# Reading mutations at an antibody interface with a PqqD family protein

The surface this antibody covers centres on a helix rich in charged side chains, with a loop leading into it and a hydrophobic patch nearby. It belongs to our target, a PqqD family protein from Lachnospiraceae.

Target sequence: MGRKKEKKENYLDYVFMKNPAYAWKEKEDGLVCLIIEWKGFYHWLAQKVFHRPKQSEIAMDALGSFVWKQLDGKRDMHEVAELVKQEFGEKADPVYERLIKFVEIMRDNKFVLLKEERKDA

Starting antibody Fv: VH: QVQLVESGGGVVQPGRSLRLSCAASGFTFRNYKMHWVRQAPGKGLEWVAIIYRDPDQKYYADSVKGRFTISRDNSKNTLHLQMNSLRAEDTAIYYCARHGYSSDPSDLSLFLDVWGQGTTVTVSS VL: QSVLTQPPSVSEAPRQRVTISCSGSSSDFEKLFLNWYQQFPGKAPKLLIYYNNKRPSGVSDRFSGSKSGTSASLAISGLQSEDEAYYYCAAYLILAHSMVFGGGTKLTVL

Modelled complex:
């Protein structure tokens, strides 16, 4: 594990925001694409030698696109999970596990950030 | 064990101010969103305000917007409601309530699971 | 102005079954998860039903909830005089960051 393991019940209290370093777009079908600029020597090499594009797009499915749009730095994961269940019904089940897995992948890739909250104690 | 106790109610004239407090015990107060809900005599429940774990995230019913301020002191486990420019229609029992969550991953429910006993505010000339 | 509509009162004889309705606007209501609160006179409300039909620990199985389309119901079977109270349906409106209550229903046990 690259990060300290966090309790699952505490995870639903977390608030995430989209990382502003990555552009994204919503396609006409409502699905989200992240726009990734590849930089550095290996990307330069891939671009010059292997004719790889300067940018890559990461497409999200319907669930991931919906979750992405809800990550606003204000909603907690309880609210996001309930919005997902309201939108997809039983198709989202098991909603907690799928939501946590999606957000952990996005967090590991720095596509979303855990918003720091001020705590009195 | 889990308990909310309101205080600070009283009788005041229209246009005056009151500050309500809610003392929380038996749970980790800073981890919960908190609400104020009121009930006028002989009437139903009316939601008043919510404050998130981030104290800067606050939302109000239209009937109190601009006059009431919800706040929290996580070091003292207290919730507050500052009520300014009070009107006769603000006369009610005021409850604080905890924003609860189901612990079952298959049940996505957001509800008020713990309520205080209420404190009475009467706005009368 | 509640988005949730309840009858102001219902009554039924002891040991019978009663239902209390709750209704709202068609599209928004269908997606909401409803809660029900019981309130005895002079007491604070108490959570009775959550997630449309789930009971918290300590709530009798005589209480049941259901939701279909634009309508929801709280059913109380085996009515007892101790069930005489006000009953409120409610929902948390996530996008509005607010809670909404129905107008409440007074249950009288005859």

All structures and binding effects here are computed, not measured. Numbering runs sequentially along each chain, and antibody residues are marked heavy or light. Each trial is compared with the working design, the best so far, beginning with the starting Fv.

## Trial 1

Problem: What follows from heavy R53E, light F33Y and light Y92H?

Solution: Computed binding goes down sharply. Originally, heavy R53 in CDR-H2 hydrogen-bonds to the target's D13 backbone, light F33 in CDR-L1 rests against target E82, K85 and Q86, and light Y92 in CDR-L3 hydrogen-bonds to target E79. Glutamate near D13 may be repelled, but the variant has no reliable pose to check.

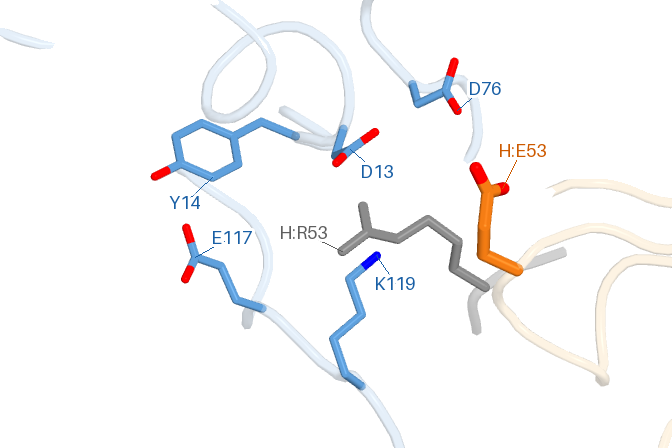
Heavy R53E near target D13, E117 and K119, with the old side chain gray, the new one orange and target residues blue. Each close-up shows one of several predicted models, with close polar atoms joined by dashes; only those that persist from model to model count as bonds in the text.

## Trial 2

Problem: How does the design fare with heavy L108I, light Y51W and light L95M?

Solution: The set is expected to hurt badly. Heavy L108 in CDR-H3 covers target A81 and V95, light Y51 in CDR-L2 grazes target K85, and light L95 in CDR-L3 meets target L83. Tryptophan could crowd the helix, though the variant's placement is too uncertain to single out a cause.

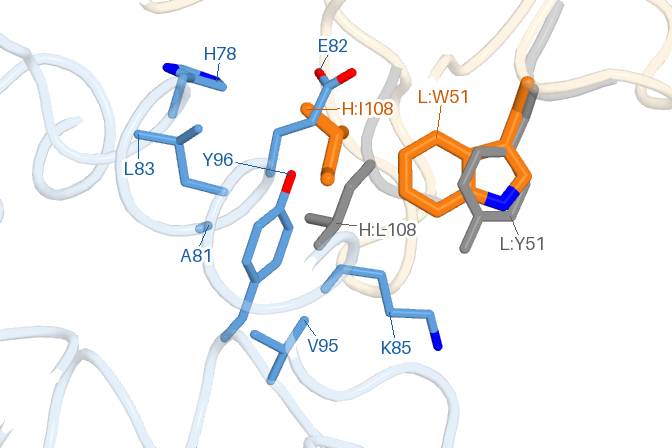
Heavy L108I and light Y51W, overlaid on the earlier pose, near target A81, K85 and V95.

## Trial 3

Problem: What about heavy Y52R, heavy Q57R and light Y51G?

Solution: They are predicted to be strongly deleterious. In CDR-H2, heavy Y52 leans on and hydrogen-bonds to target E79, while heavy Q57 bonds to the target's K74 backbone. Arginine at 57 might be repelled by target K74 and R75, and glycine removes the light Y51 ring. No dependable complex emerges to test either idea.

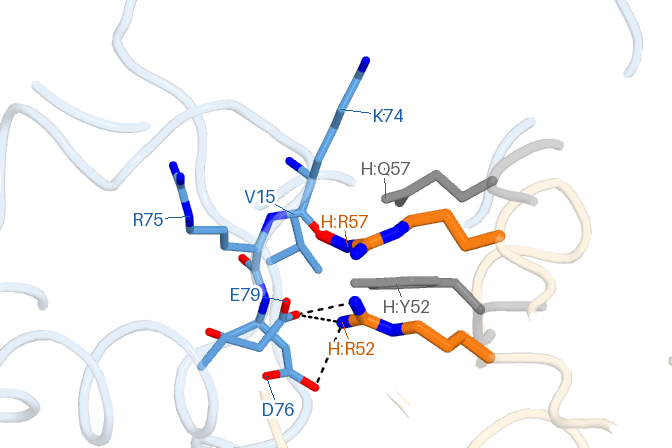
Heavy Y52R and Q57R beside target K74, R75, D76 and E79.

## Trial 4

Problem: Suppose we make light L32F and light Y51P?

Solution: The pair is expected to reduce affinity greatly. Light L32 in CDR-L1 only brushes target Q86, as light Y51 does target K85, so these contacts explain little. Added bulk or proline's rigid backbone might disturb the loops, but the model cannot settle on a binding position.

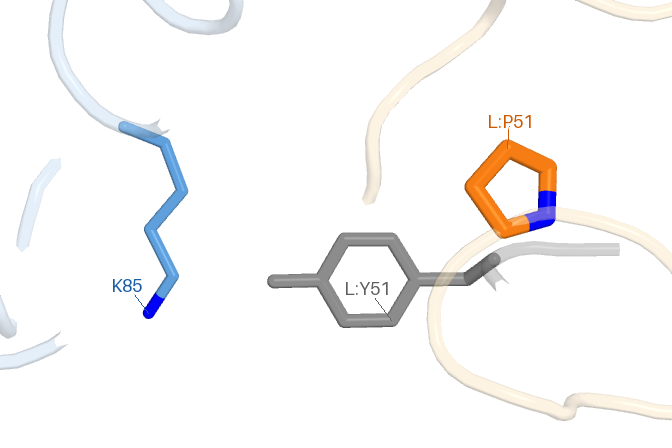
Light Y51P, overlaid on the earlier pose, near target K85.

## Trial 5

Problem: Where do heavy Y52G, heavy Q57R and light F33P take us?

Solution: Computed binding drops steeply. Two aromatic rings disappear, one from target E79 and one from target E82, K85 and Q86, while arginine replaces the partner of target K74. Lost packing is a plausible cause, although no trustworthy pose remains.

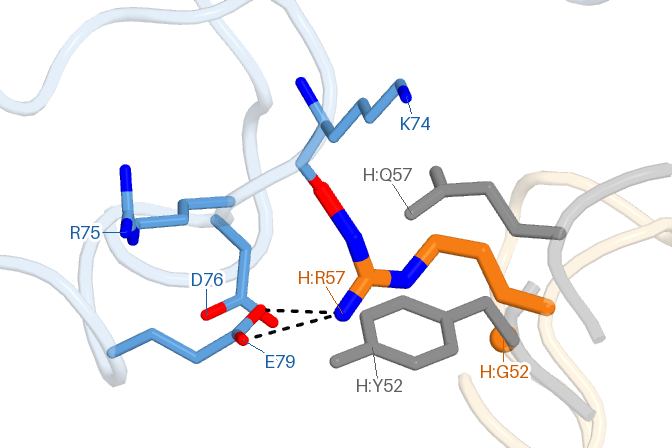
Heavy Q57R and Y52G near target K74, R75 and E79.

## Trial 6

Problem: What does light L95Y do alone?

Solution: It is expected to help. Leucine meets only target L83, whereas tyrosine keeps that contact and reaches target R75. An aromatic ring suits both a hydrophobic neighbour and arginine's flat charged group, which probably explains the gain. Elsewhere, heavy R53 gains a salt bridge with target D13, and heavy L110 a backbone hydrogen bond to target E82. Light L95Y enters the working design.

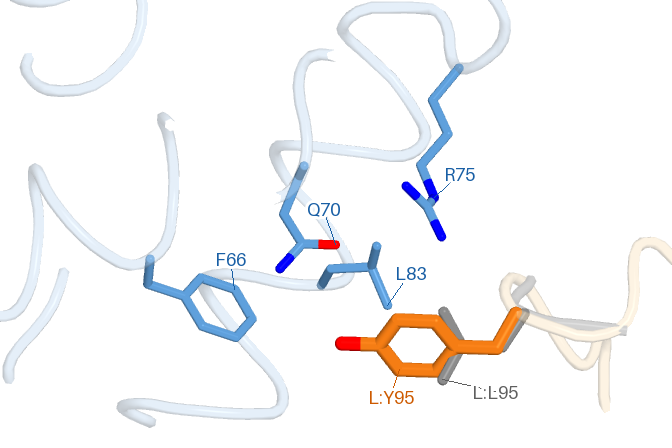
Light L95Y among target F66, Q70, R75 and L83.

## Trial 7

Problem: What happens with heavy P105V, heavy L110F and light F33M?

Solution: A large loss of affinity is predicted. In CDR-H3, heavy P105 lies against target Y96 and heavy L110 against target E79 and E82, a stretch light F33 also touches. The replacements remain hydrophobic, so shape or loop rigidity may matter, but their contacts cannot be modelled reliably.

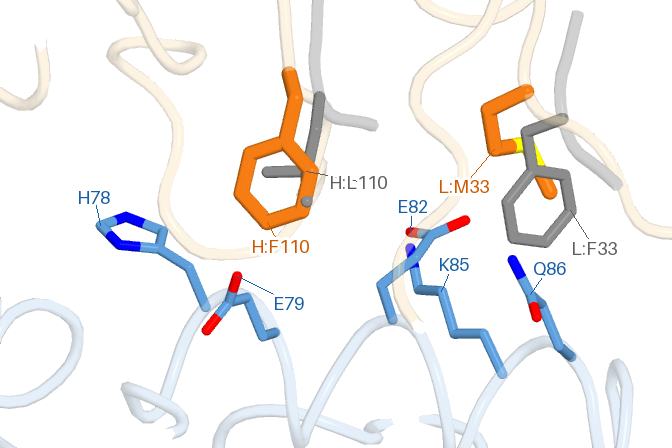
Heavy L110F and light F33M along target E79, E82, K85 and Q86.

## Trial 8

Problem: And heavy L110M by itself?

Solution: It is predicted to be neutral. Leucine's packing against target E79 and E82 and its backbone hydrogen bond give way to a faint touch of E82. Light Y92 also loses its packing against target E79. The contacts do not explain why this costs so little, and we keep leucine.

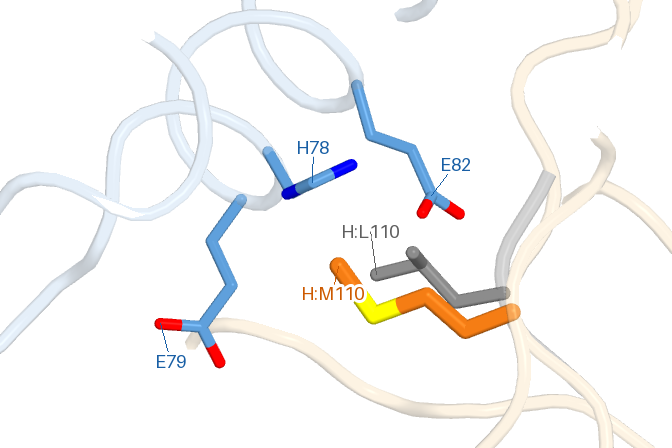
Heavy L110M beside target H78, E79 and E82.

## Trial 9

Problem: How do heavy Y101F and light Y51W compare with the working design?

Solution: Computed binding falls a long way. Heavy Y101 in CDR-H3 sits against target H78 and loses only its hydroxyl, while light Y51 grows bulkier beside target K85. The resulting pose is uncertain. Light Y51W also appears in trial 2, making it a suspect, though it is never tested alone.

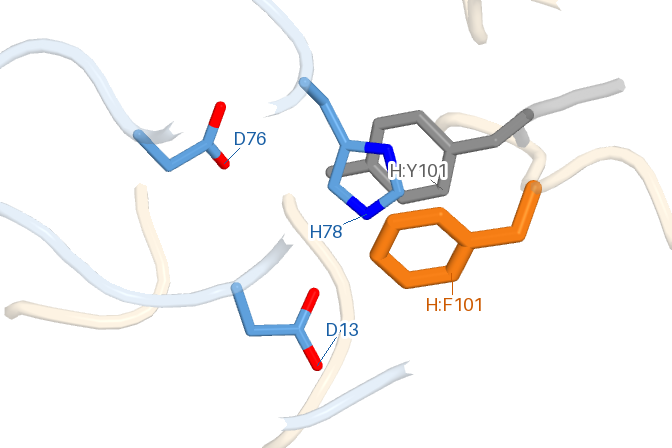
Heavy Y101F, overlaid on the earlier pose, near target D13, D76 and H78.

## Trial 10

Problem: What is the effect of heavy S106E in CDR-H3?

Solution: Computed binding is essentially unchanged. Serine just skims target K85. Glutamate lies along target P94, V95 and Y96 and hydrogen-bonds to the backbone of the latter two, but it also approaches target D93. Repulsion between the acids may cancel the added contacts. Serine stays.

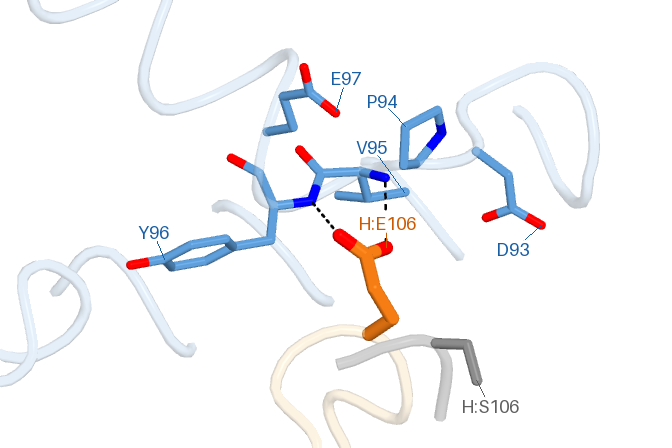
Heavy S106E near target D93, P94, V95 and Y96.

## Trial 11

Problem: What if we pair heavy Q57R with heavy L108T?

Solution: This is expected to hurt considerably. Threonine puts a smaller, polar group where leucine covers target A81 and V95, and arginine again replaces the partner of the target's K74 backbone. Either could be responsible, and no credible pose tells them apart.

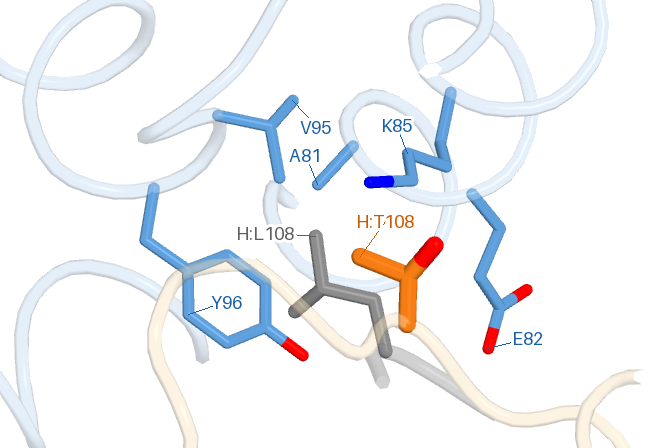
Heavy L108T near target A81, V95 and Y96.

## Trial 12

Problem: What comes of heavy D56Y with light L32A?

Solution: They are expected to enhance affinity. Heavy D56 in CDR-H2 has no stable target contact, whereas tyrosine lies against R118, D120 and A121 in the target's tail and hydrogen-bonds to the D120 backbone. Heavy D54 gains a salt bridge with target R118 and heavy P55 meets target A121, although heavy K33 loses its bridge to target E79.

Light A32, like leucine, hardly reaches target Q86. The ring's broad surface against the tail is the likelier explanation, but neither mutation is isolated. Both join the working design.

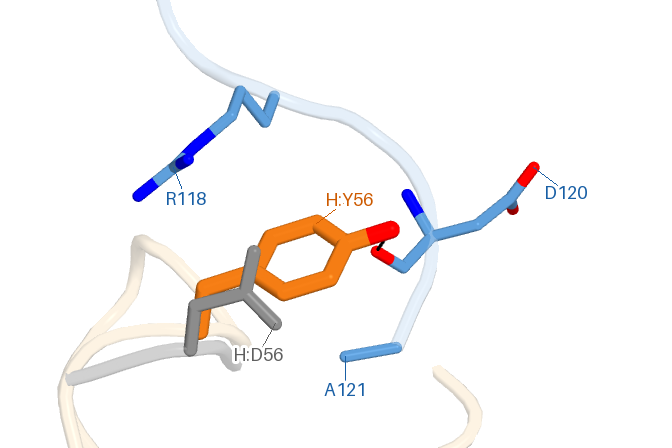
Heavy D56Y with target R118, D120 and A121.

## Trial 13

Problem: How do heavy Q57N, Y101H and L108I perform together?

Solution: Computed binding goes up. Heavy N57 keeps the hydrogen bond to the target's K74 backbone while giving up packing there, and heavy H101 still meets target H78. Heavy I108 retains leucine's current contacts with target A81, V95 and Y96 and adds E82 and K85, perhaps because its branching fits better. Evidently, L108I need not be harmful, despite trial 2.

Heavy R53 also settles against target E117. In the framework, heavy N74 gains a backbone hydrogen bond to target D120, though heavy D73 brings a like charge near it. The credit is shared, and all three mutations carry forward.

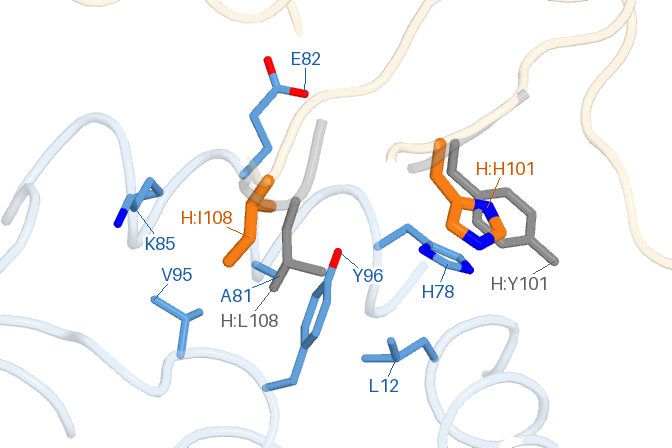
Heavy L108I and Y101H near target H78, A81, E82, K85, V95 and Y96.

## Trial 14

Problem: What results from heavy H101Y, light I94V and light Y95L?

Solution: The combination is predicted to be highly deleterious. Either ring at heavy 101 contacts target H78. In CDR-L3, light V94 keeps target E79, E82 and L83 but loses R75. Light L95 also loses target R75, along with the hydrogen bond that tyrosine by now makes to target Q70. Uncovering R75 probably contributes, consistent with trial 6.

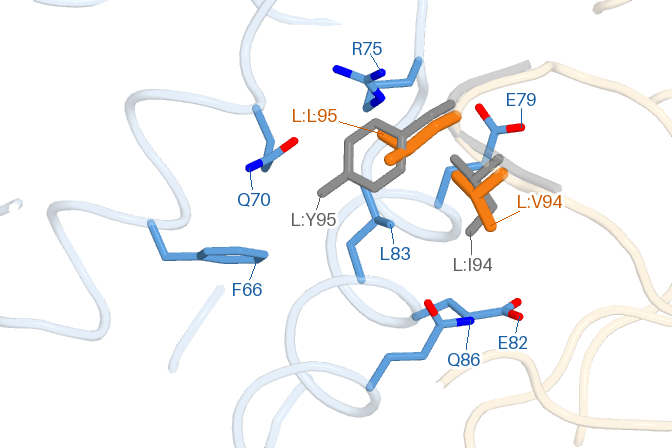
Light I94V and Y95L near target Q70, R75, E79 and L83.

## Trial 15

Problem: What do heavy Y52R, heavy P55T and light I94T bring?

Solution: They are expected to reduce affinity substantially. Heavy R52 trades tyrosine's packing and hydrogen bond at target E79 for a salt bridge. Heavy T55 keeps proline's contact with target D120 but loses K119. Light T94 hydrogen-bonds to target E82 yet leaves R75, as does light Y95, and heavy D54 loses its bridge to target R118. The new polar bonds apparently cannot repay these losses.

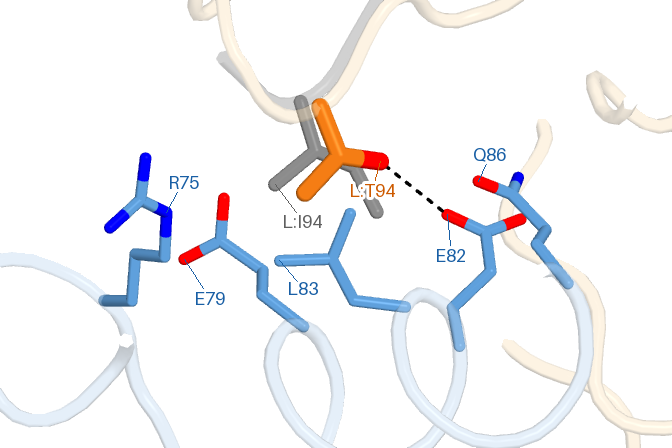
Light I94T near target R75, E79, E82 and L83.

## What this target wants

The best design comes from trial 13 and is predicted to bind far better than the start, with a confidently modelled interface. It carries heavy D56Y, Q57N, Y101H and L108I, and light L32A and L95Y.

Final Fv: VH: QVQLVESGGGVVQPGRSLRLSCAASGFTFRNYKMHWVRQAPGKGLEWVAIIYRDPYNKYYADSVKGRFTISRDNSKNTLHLQMNSLRAEDTAIYYCARHGHSSDPSDISLFLDVWGQGTTVTVSS VL: QSVLTQPPSVSEAPRQRVTISCSGSSSDFEKAFLNWYQQFPGKAPKLLIYYNNKRPSGVSDRFSGSKSGTSASLAISGLQSEDEAYYYCAAYLIYAHSMVFGGGTKLTVL

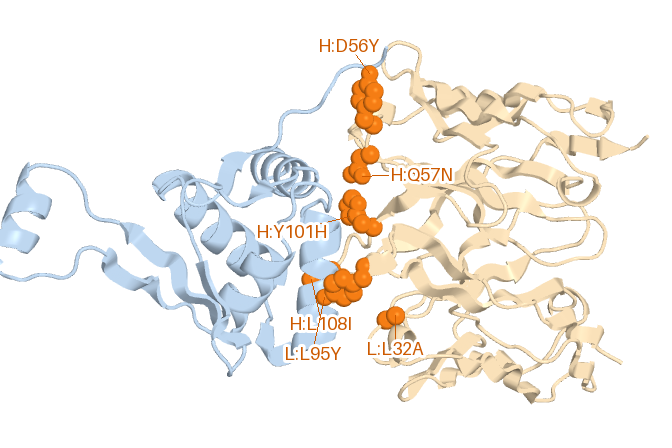
The final complex, with the target pale blue, the binder pale orange and side chains differing from the start as orange spheres.

The predictions favor close packing along the charged helix: tyrosines at heavy 52 and light 92 for target E79, an aromatic at light 33 for target E82 to Q86, and a ring at heavy 101 for target H78. They favor light I94 and Y95 over target R75 and L83, and hydrophobic heavy P105 and I108 at the target's V95 and Y96 patch.

Around this core, the favored design pairs charges: heavy K33 with target D76, heavy R53 with target D13 and E117, heavy D54 with target R118, and light K31 with target E87. Heavy P55 and Y56 cover the tail, and a neutral amide at heavy 57 meets the target's K74 backbone.

With the caveat that these changes come in groups, the predictions argue against arginine at heavy 52 or 57, replacing light Y51 or F33, and shortening light 94 or 95.